# Substitutions in a minibinder against 4-carboxymuconolactone decarboxylase

The target is 4-carboxymuconolactone decarboxylase from Mycobacteriales.

Target sequence: MSDDSRFGDAVQAGLRVRREVMGDEFVDRALARTEGTASQVMQEFVTEHAWDAVWNRPGLDRRSRSLVNLGMLIALRAHGELRGHVRGALRNGLTREEIVEVVVQATAYCGAPAGLSAMTVVQEVFDETD

Starting binder: SELTPEEVRRYGALLVSVARQVDPETAARMMEVFGGQLVAQYPEAFQKAFGISEEEVERVKRFSPEELLAFFERNAQ

Modelled complex:
Amino acid sequence: MSDDSRFGDAVQAGLRVRREVMGDEFVDRALARTEGTASQVMQEFVTEHAWDAVWNRPGLDRRSRSLVNLGMLIALRAHGELRGHVRGALRNGLTREEIVEVVVQATAYCGAPAGLSAMTVVQEVFDETD
Amino acid sequence: SELTPEEVRRYGALLVSVARQVDPETAARMMEVFGGQLVAQYPEAFQKAFGISEEEVERVKRFSPEELLAFFERNAQ
């Protein structure tokens, strides 16, 4: 696990939440990929403003936030982020059945092409954990 | 206009794979939504993907989820 103490307090708070939801290996790879690049500033911004500021709010539990986030990522066709969040959903106790139901729900609003594309990502993650 | 016949075959195989990794009730609901939409929304690509007649496509549109899953298991390779 990398040394998070190198970041400011708000980023460290966001990283704690992010590690709890997504896992240490996921976070370490994300930080390593952007360290020393122009993208590092954006990585720290997202960590503070999504992970600390939103995910840590009491109004929805982390399971519910994961379900909402999966739906949005399907709609945006953001498959790299979707893959990570399908892994995170399983880590945080969502079942395969619940994840498939999110894709079904999203298809009603986003159309079959978006849902089928998302299902490809879902199947790939399920294969990893089998 | 959105899906090619090859994509329809690939999605059929995908649905079979996911159906095997969830409980039967979820597999049926998934197949009803996605399998049903493949044939309903892309009937020409579906016809070409599986080499079936227009009349056969109309029959597939009326399949139960179990019949549709069996169709893809048999034909989507």

All structures and binding outcomes here are computed predictions, not measurements.

## Design 1: L14T

With L14T in place, the target is predicted to be engaged better than by the starting binder. On the binder's first helix, Leu14 lies against target Met119, Thr120 and Gln123. Threonine keeps these neighbours and adds a hydrogen bond to Gln123, while binder Tyr11 gains contact with target Ser117 and Thr120, and binder Ser17 with Gln123. A small polar side chain probably suits this partly polar patch. The design becomes the reference, the best so far, on which further substitutions are made.

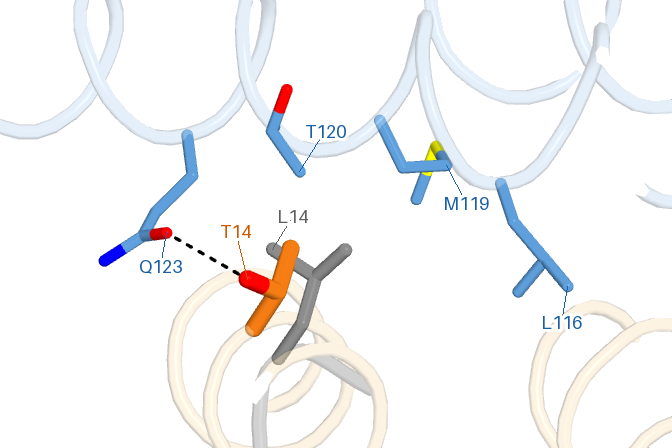
L14T beside target Leu116, Met119, Thr120 and Gln123, with the old side chain gray, the new one orange and target residues blue. Throughout, dashed lines are the polar contacts of just the one model drawn; a bond that most other predictions lack is treated as absent in the text.

## Design 2: Q37A

Q37A is predicted to stabilize the complex. Gln37, on the binder's second helix, rests on target Ala112, which alanine only grazes. The contacts do not explain the gain, though there may be a cost to holding a flexible amide against a nonpolar spot. Q37A is carried forward.

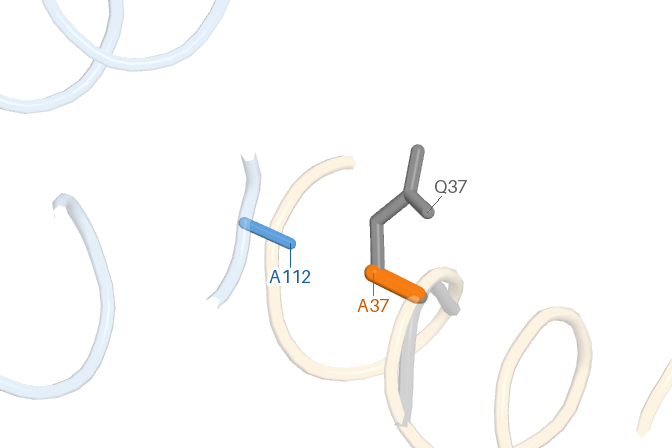
Q37A beside target Ala112.

## Design 3: V22I and D23P

V22I with D23P is expected to be detrimental to binding. In the loop between the binder's helices, Ile22 keeps target Arg96 but trades Glu97 for Val100. Pro23 still meets Glu97 but loses the backbone hydrogen bond that Asp23 makes to it, although binder Thr26 gains a bond to that glutamate. Proline's lack of a backbone NH is a plausible cause, but this pair alone cannot establish it. Neither is kept.

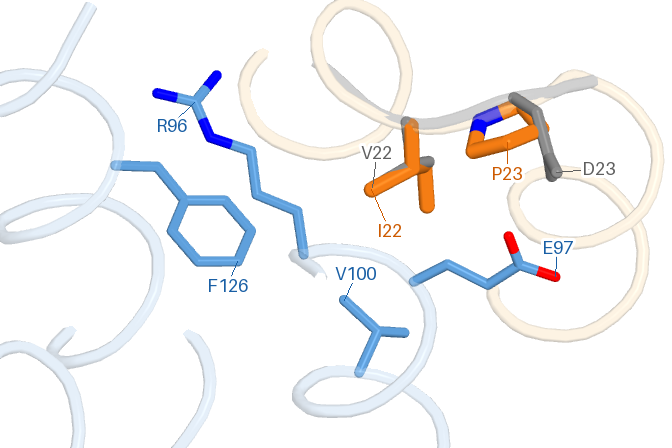
V22I and D23P with target Arg96, Glu97, Val100 and Phe126.

## Design 4: V18Y

Relative to the reference, V18Y is predicted to bind far worse. Val18, on the binder's first helix, fits against target Met119, Gln123 and Phe126. The tyrosine variant cannot be placed reliably on the target, so its contacts are unknown; presumably the ring is too large for this space. Valine stays.

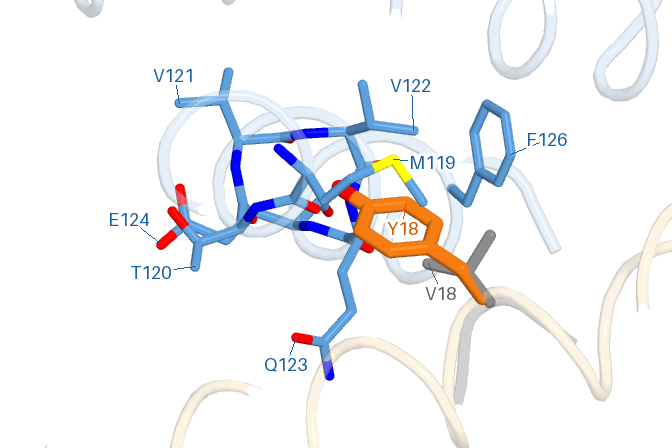
V18Y laid onto the earlier design's pose, near target Met119, Val122, Gln123 and Phe126.

## Design 5: L15F

With L15F in place, modelled engagement of the target is worse. Leu15, on the binder's first helix, only brushes target Met119, whereas phenylalanine leans on Leu116. Meanwhile binder Tyr11 loses target Ser117, and binder Ser17 loses its hydrogen bond to Gln123. The ring may win its contact by nudging the helix out of position, and it is not kept.

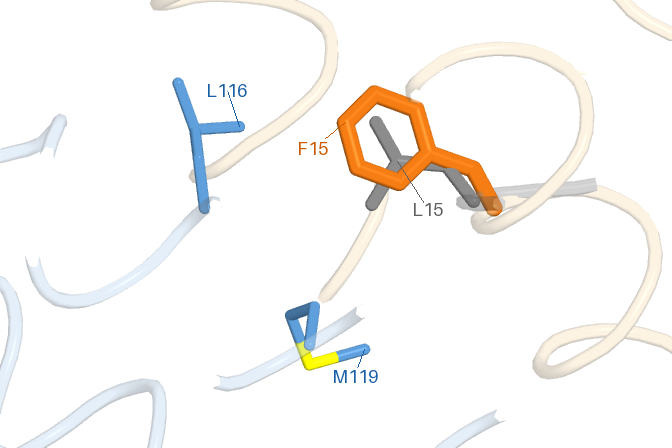
L15F with target Leu116 and Met119.

## Design 6: D23K

D23K leaves the computed stability of the complex about unchanged. Asp23 in the binder's loop puts a negative charge near target Glu97. Lysine removes that repulsion and keeps both the packing and the backbone hydrogen bond, suggesting that charge matters little here. The reference stands.

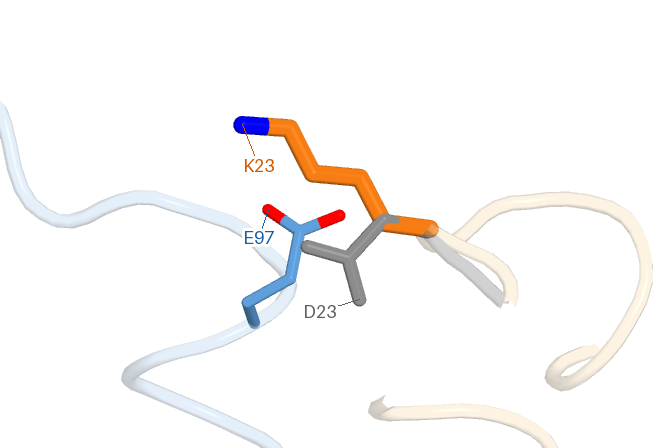
D23K beside target Glu97.

## Design 7: D23N

D23N is expected to be neutral for binding. Asparagine offers nearly the shape of aspartate without the charge, and it too preserves the packing and backbone bond with target Glu97. Negative, positive and neutral side chains fare alike, which points to the main chain as the working part. Asp23 remains.

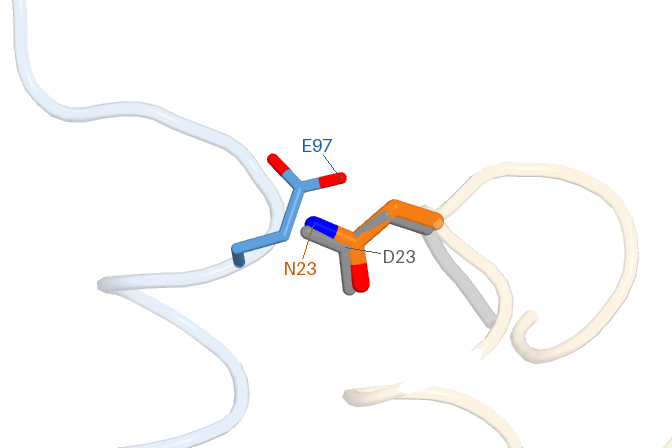
D23N beside target Glu97.

## Design 8: Y11N

Relative to the reference, Y11N is predicted to bind about the same. Tyr11, on the binder's first helix, spans target Leu116, Ser117 and Thr120. Asparagine reaches only Leu116, and binder Thr14 also loses Thr120. The ring's wider coverage seems dispensable, but with nothing gained, tyrosine stays.

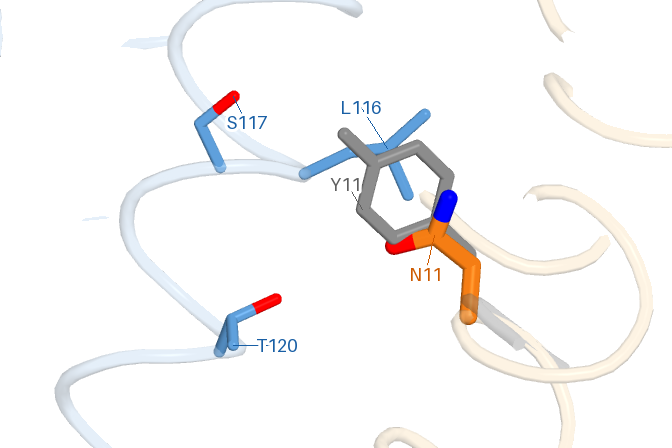
Y11N with target Leu116, Ser117 and Thr120.

## Design 9: V22I

With V22I alone, the modelled binder engages the target about as well as the reference does. Isoleucine keeps the loop's contacts with target Arg96 and Glu97 and extends to Val100, without evident benefit, so it is not adopted. Its neutrality suggests that the loss in design 3 comes from proline or from the combination.

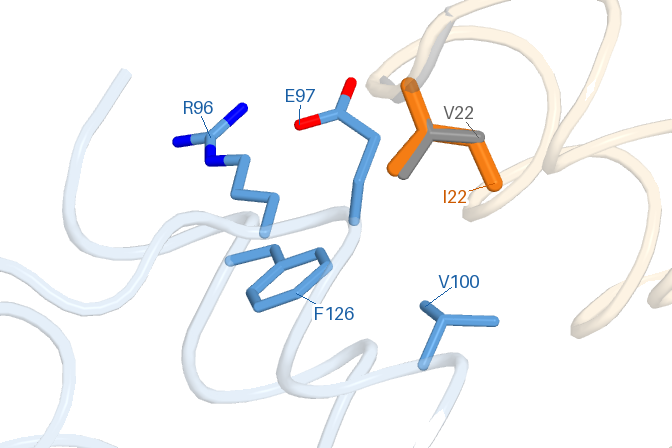
V22I with target Arg96, Glu97, Val100 and Phe126.

## Design 10: R10E and D23S

Together, R10E and D23S are predicted to destabilize the complex. Arg10, on the binder's first helix, skims target Thr120, while glutamate makes no lasting contact. Ser23 retains the loop's packing and backbone bond with target Glu97. These contacts hardly explain the loss. Given the tolerance at position 23, the charge reversal near an acidic target is the likelier cause, though it is not tested alone. Both are dropped.

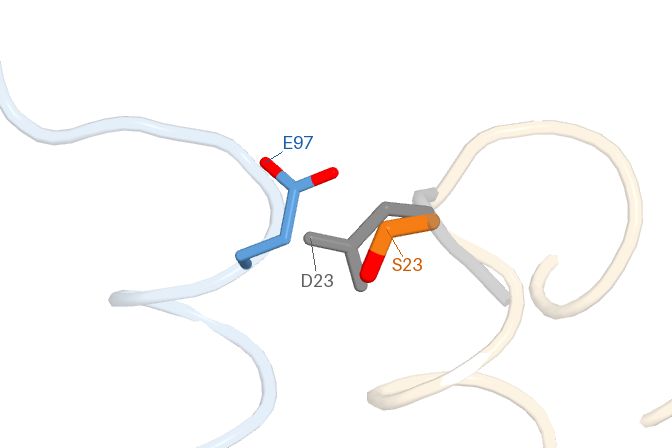
D23S beside target Glu97.

## Design 11: S17Y and V33N

S17Y with V33N is expected to be severely detrimental to binding. In the reference, binder Ser17 hydrogen-bonds to target Gln123, and Val33 on the binder's second helix lightly touches target Val104 and Thr107. The variant has no dependable bound structure. Tyrosine may crowd the first site and asparagine may be too polar for the second, but their effects cannot be separated. Neither is retained.

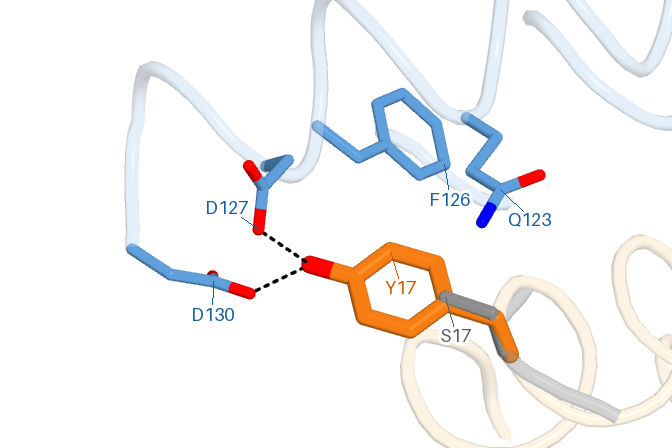
S17Y with target Gln123, Phe126, Asp127 and Asp130.

## Design 12: V22M and F34E

Relative to the reference, V22M with F34E is predicted to bind worse. Phe34, on the binder's second helix, covers target Val103, Val104, Thr107, Gly115, Leu116 and Met119. Glutamate hydrogen-bonds to Thr107 but otherwise keeps only Met119. In the loop, Met22 exchanges target Arg96 for Val100.

Binder Leu15 gains packing against Met119, and binder Val33 against Val104 and Thr107, evidently without making up the difference. Placing a carboxylate in a largely hydrophobic patch is probably costly, although methionine may contribute. The reference is unchanged.

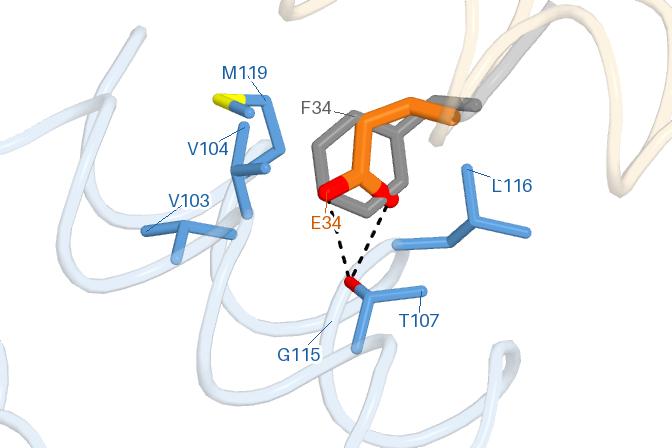
F34E with target Val103, Val104, Thr107, Gly115, Leu116 and Met119.

## Design 13: T26A

With T26A in place, predicted engagement roughly matches the reference. Thr26, early in the binder's second helix, touches target Glu97 and Val100, and alanine keeps only Glu97. Neither the hydroxyl nor the Val100 contact appears essential. Threonine stays.

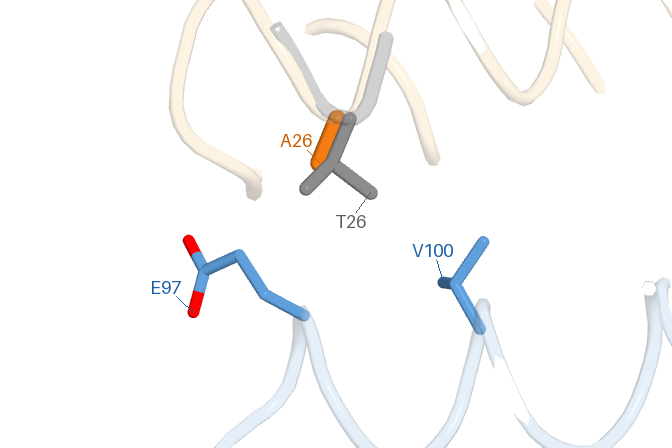
T26A with target Glu97 and Val100.

## Design 14: T14H

T14H leaves the modelled complex about as stable as before. Histidine moves the hydrogen bond from target Gln123 to Thr120 and gives up Met119, which binder Leu15 picks up. Binder Tyr11 loses Thr120, and binder Ser17 loses its bond and packing with Gln123. Gains and losses may cancel, and both threonine and histidine supply a hydrogen bond that the original leucine cannot. Thr14 remains.

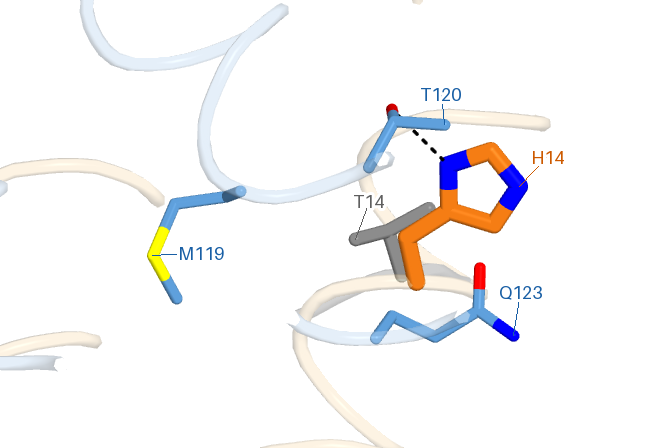
T14H with target Met119, Thr120 and Gln123.

## Design 15: F34I and L38F

F34I with L38F is expected to benefit binding. Both lie on the binder's second helix. Ile34 holds target Val103, Val104, Thr107 and Met119 but releases Gly115 and Leu116, while Phe38 sits on Leu116 as leucine did. Binder Leu15, Val33 and Gln41 gain contacts with target Met119, Val104 and Ala112, respectively.

Moving the aromatic ring one turn along the helix may let the surfaces fit more closely while keeping the patch hydrophobic. The credit belongs to the pair, which becomes the new reference.

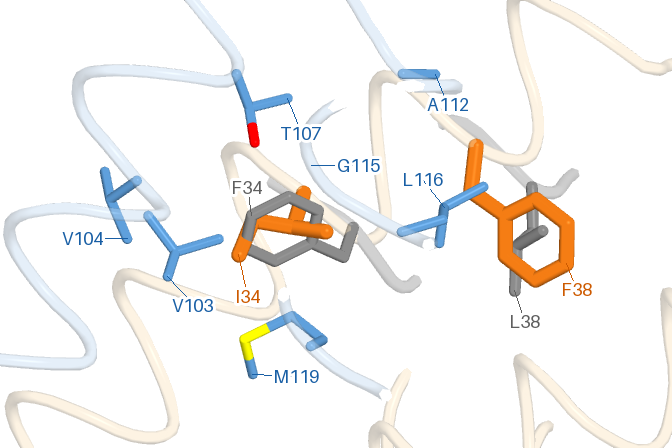
F34I and L38F with target Val103, Val104, Thr107, Ala112, Leu116 and Met119.

## Design 16: I34F and Y42F

Relative to the reference, I34F with Y42F is predicted to bind far worse. The restored Phe34 regains target Gly115 and Leu116 but loses Val103 and Val104. In the loop after the binder's second helix, Tyr42 skirts target Ala112, Pro113 and Leu116, whereas Phe42 settles on Pro113. Binder Leu15 shifts from target Met119 to Leu116, and binder Val18 and Gln41 lose target Phe126 and Ala112, respectively.

Rings at both 34 and 38 may crowd each other, but removing the Tyr42 hydroxyl could also matter. Neither substitution is kept.

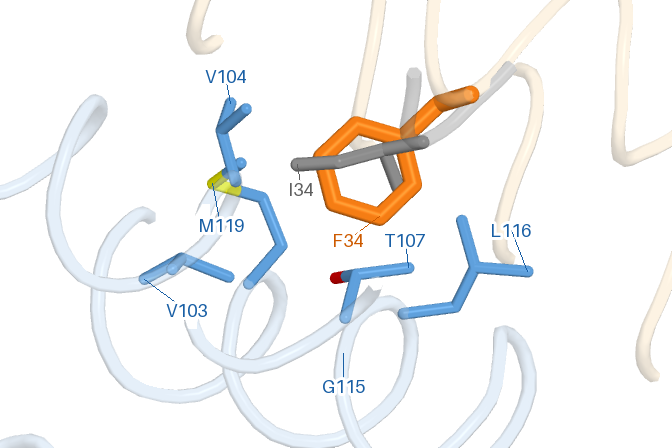
I34F with target Val103, Val104, Thr107, Gly115, Leu116 and Met119.

## L14T, F34I, Q37A and L38F together

Design 15 carries these four substitutions and is the best overall, with predicted binding far better than that of the starting binder.

Final sequence: SELTPEEVRRYGATLVSVARQVDPETAARMMEVIGGAFVAQYPEAFQKAFGISEEEVERVKRFSPEELLAFFERNAQ

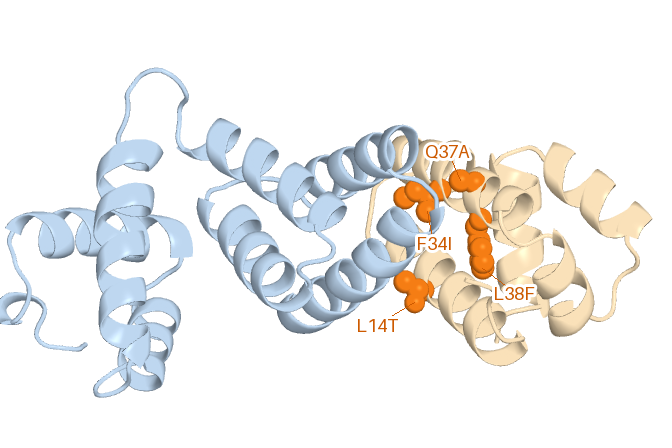
The whole final complex, with the target pale blue, the binder pale orange and side chains that differ from the start as orange spheres.

The predictions favor a well-fitted hydrophobic centre. Binder Val18, Met30, Ile34 and Phe38 cover the target surface around Val100, Val103, Val104, Leu116 and Met119, with isoleucine at 34 and phenylalanine at 38 preferred as a pair. Alanine is favored over glutamine at 37, facing target Ala112.

Around that centre, the favored design is polar. Binder position 14 does best with a hydrogen-bonding side chain, and Thr14 joins Ser17 in bonding to target Gln123. Binder Gln21 bonds to target Arg96 and Asp127, and binder Arg29 forms a salt bridge with target Glu101, though these two, like Met30, are never varied. Binder position 23 appears to need its backbone bond to target Glu97 more than any particular charge, and positions 11, 22 and 26 tolerate the single substitutions tried.

The predictions disfavor tyrosine at binder position 18 and phenylalanine at 15. On the weaker evidence of paired substitutions, they also argue against proline at 23, glutamate at 10 or 34, Tyr17 with Asn33, and phenylalanines at 34, 38 and 42 together.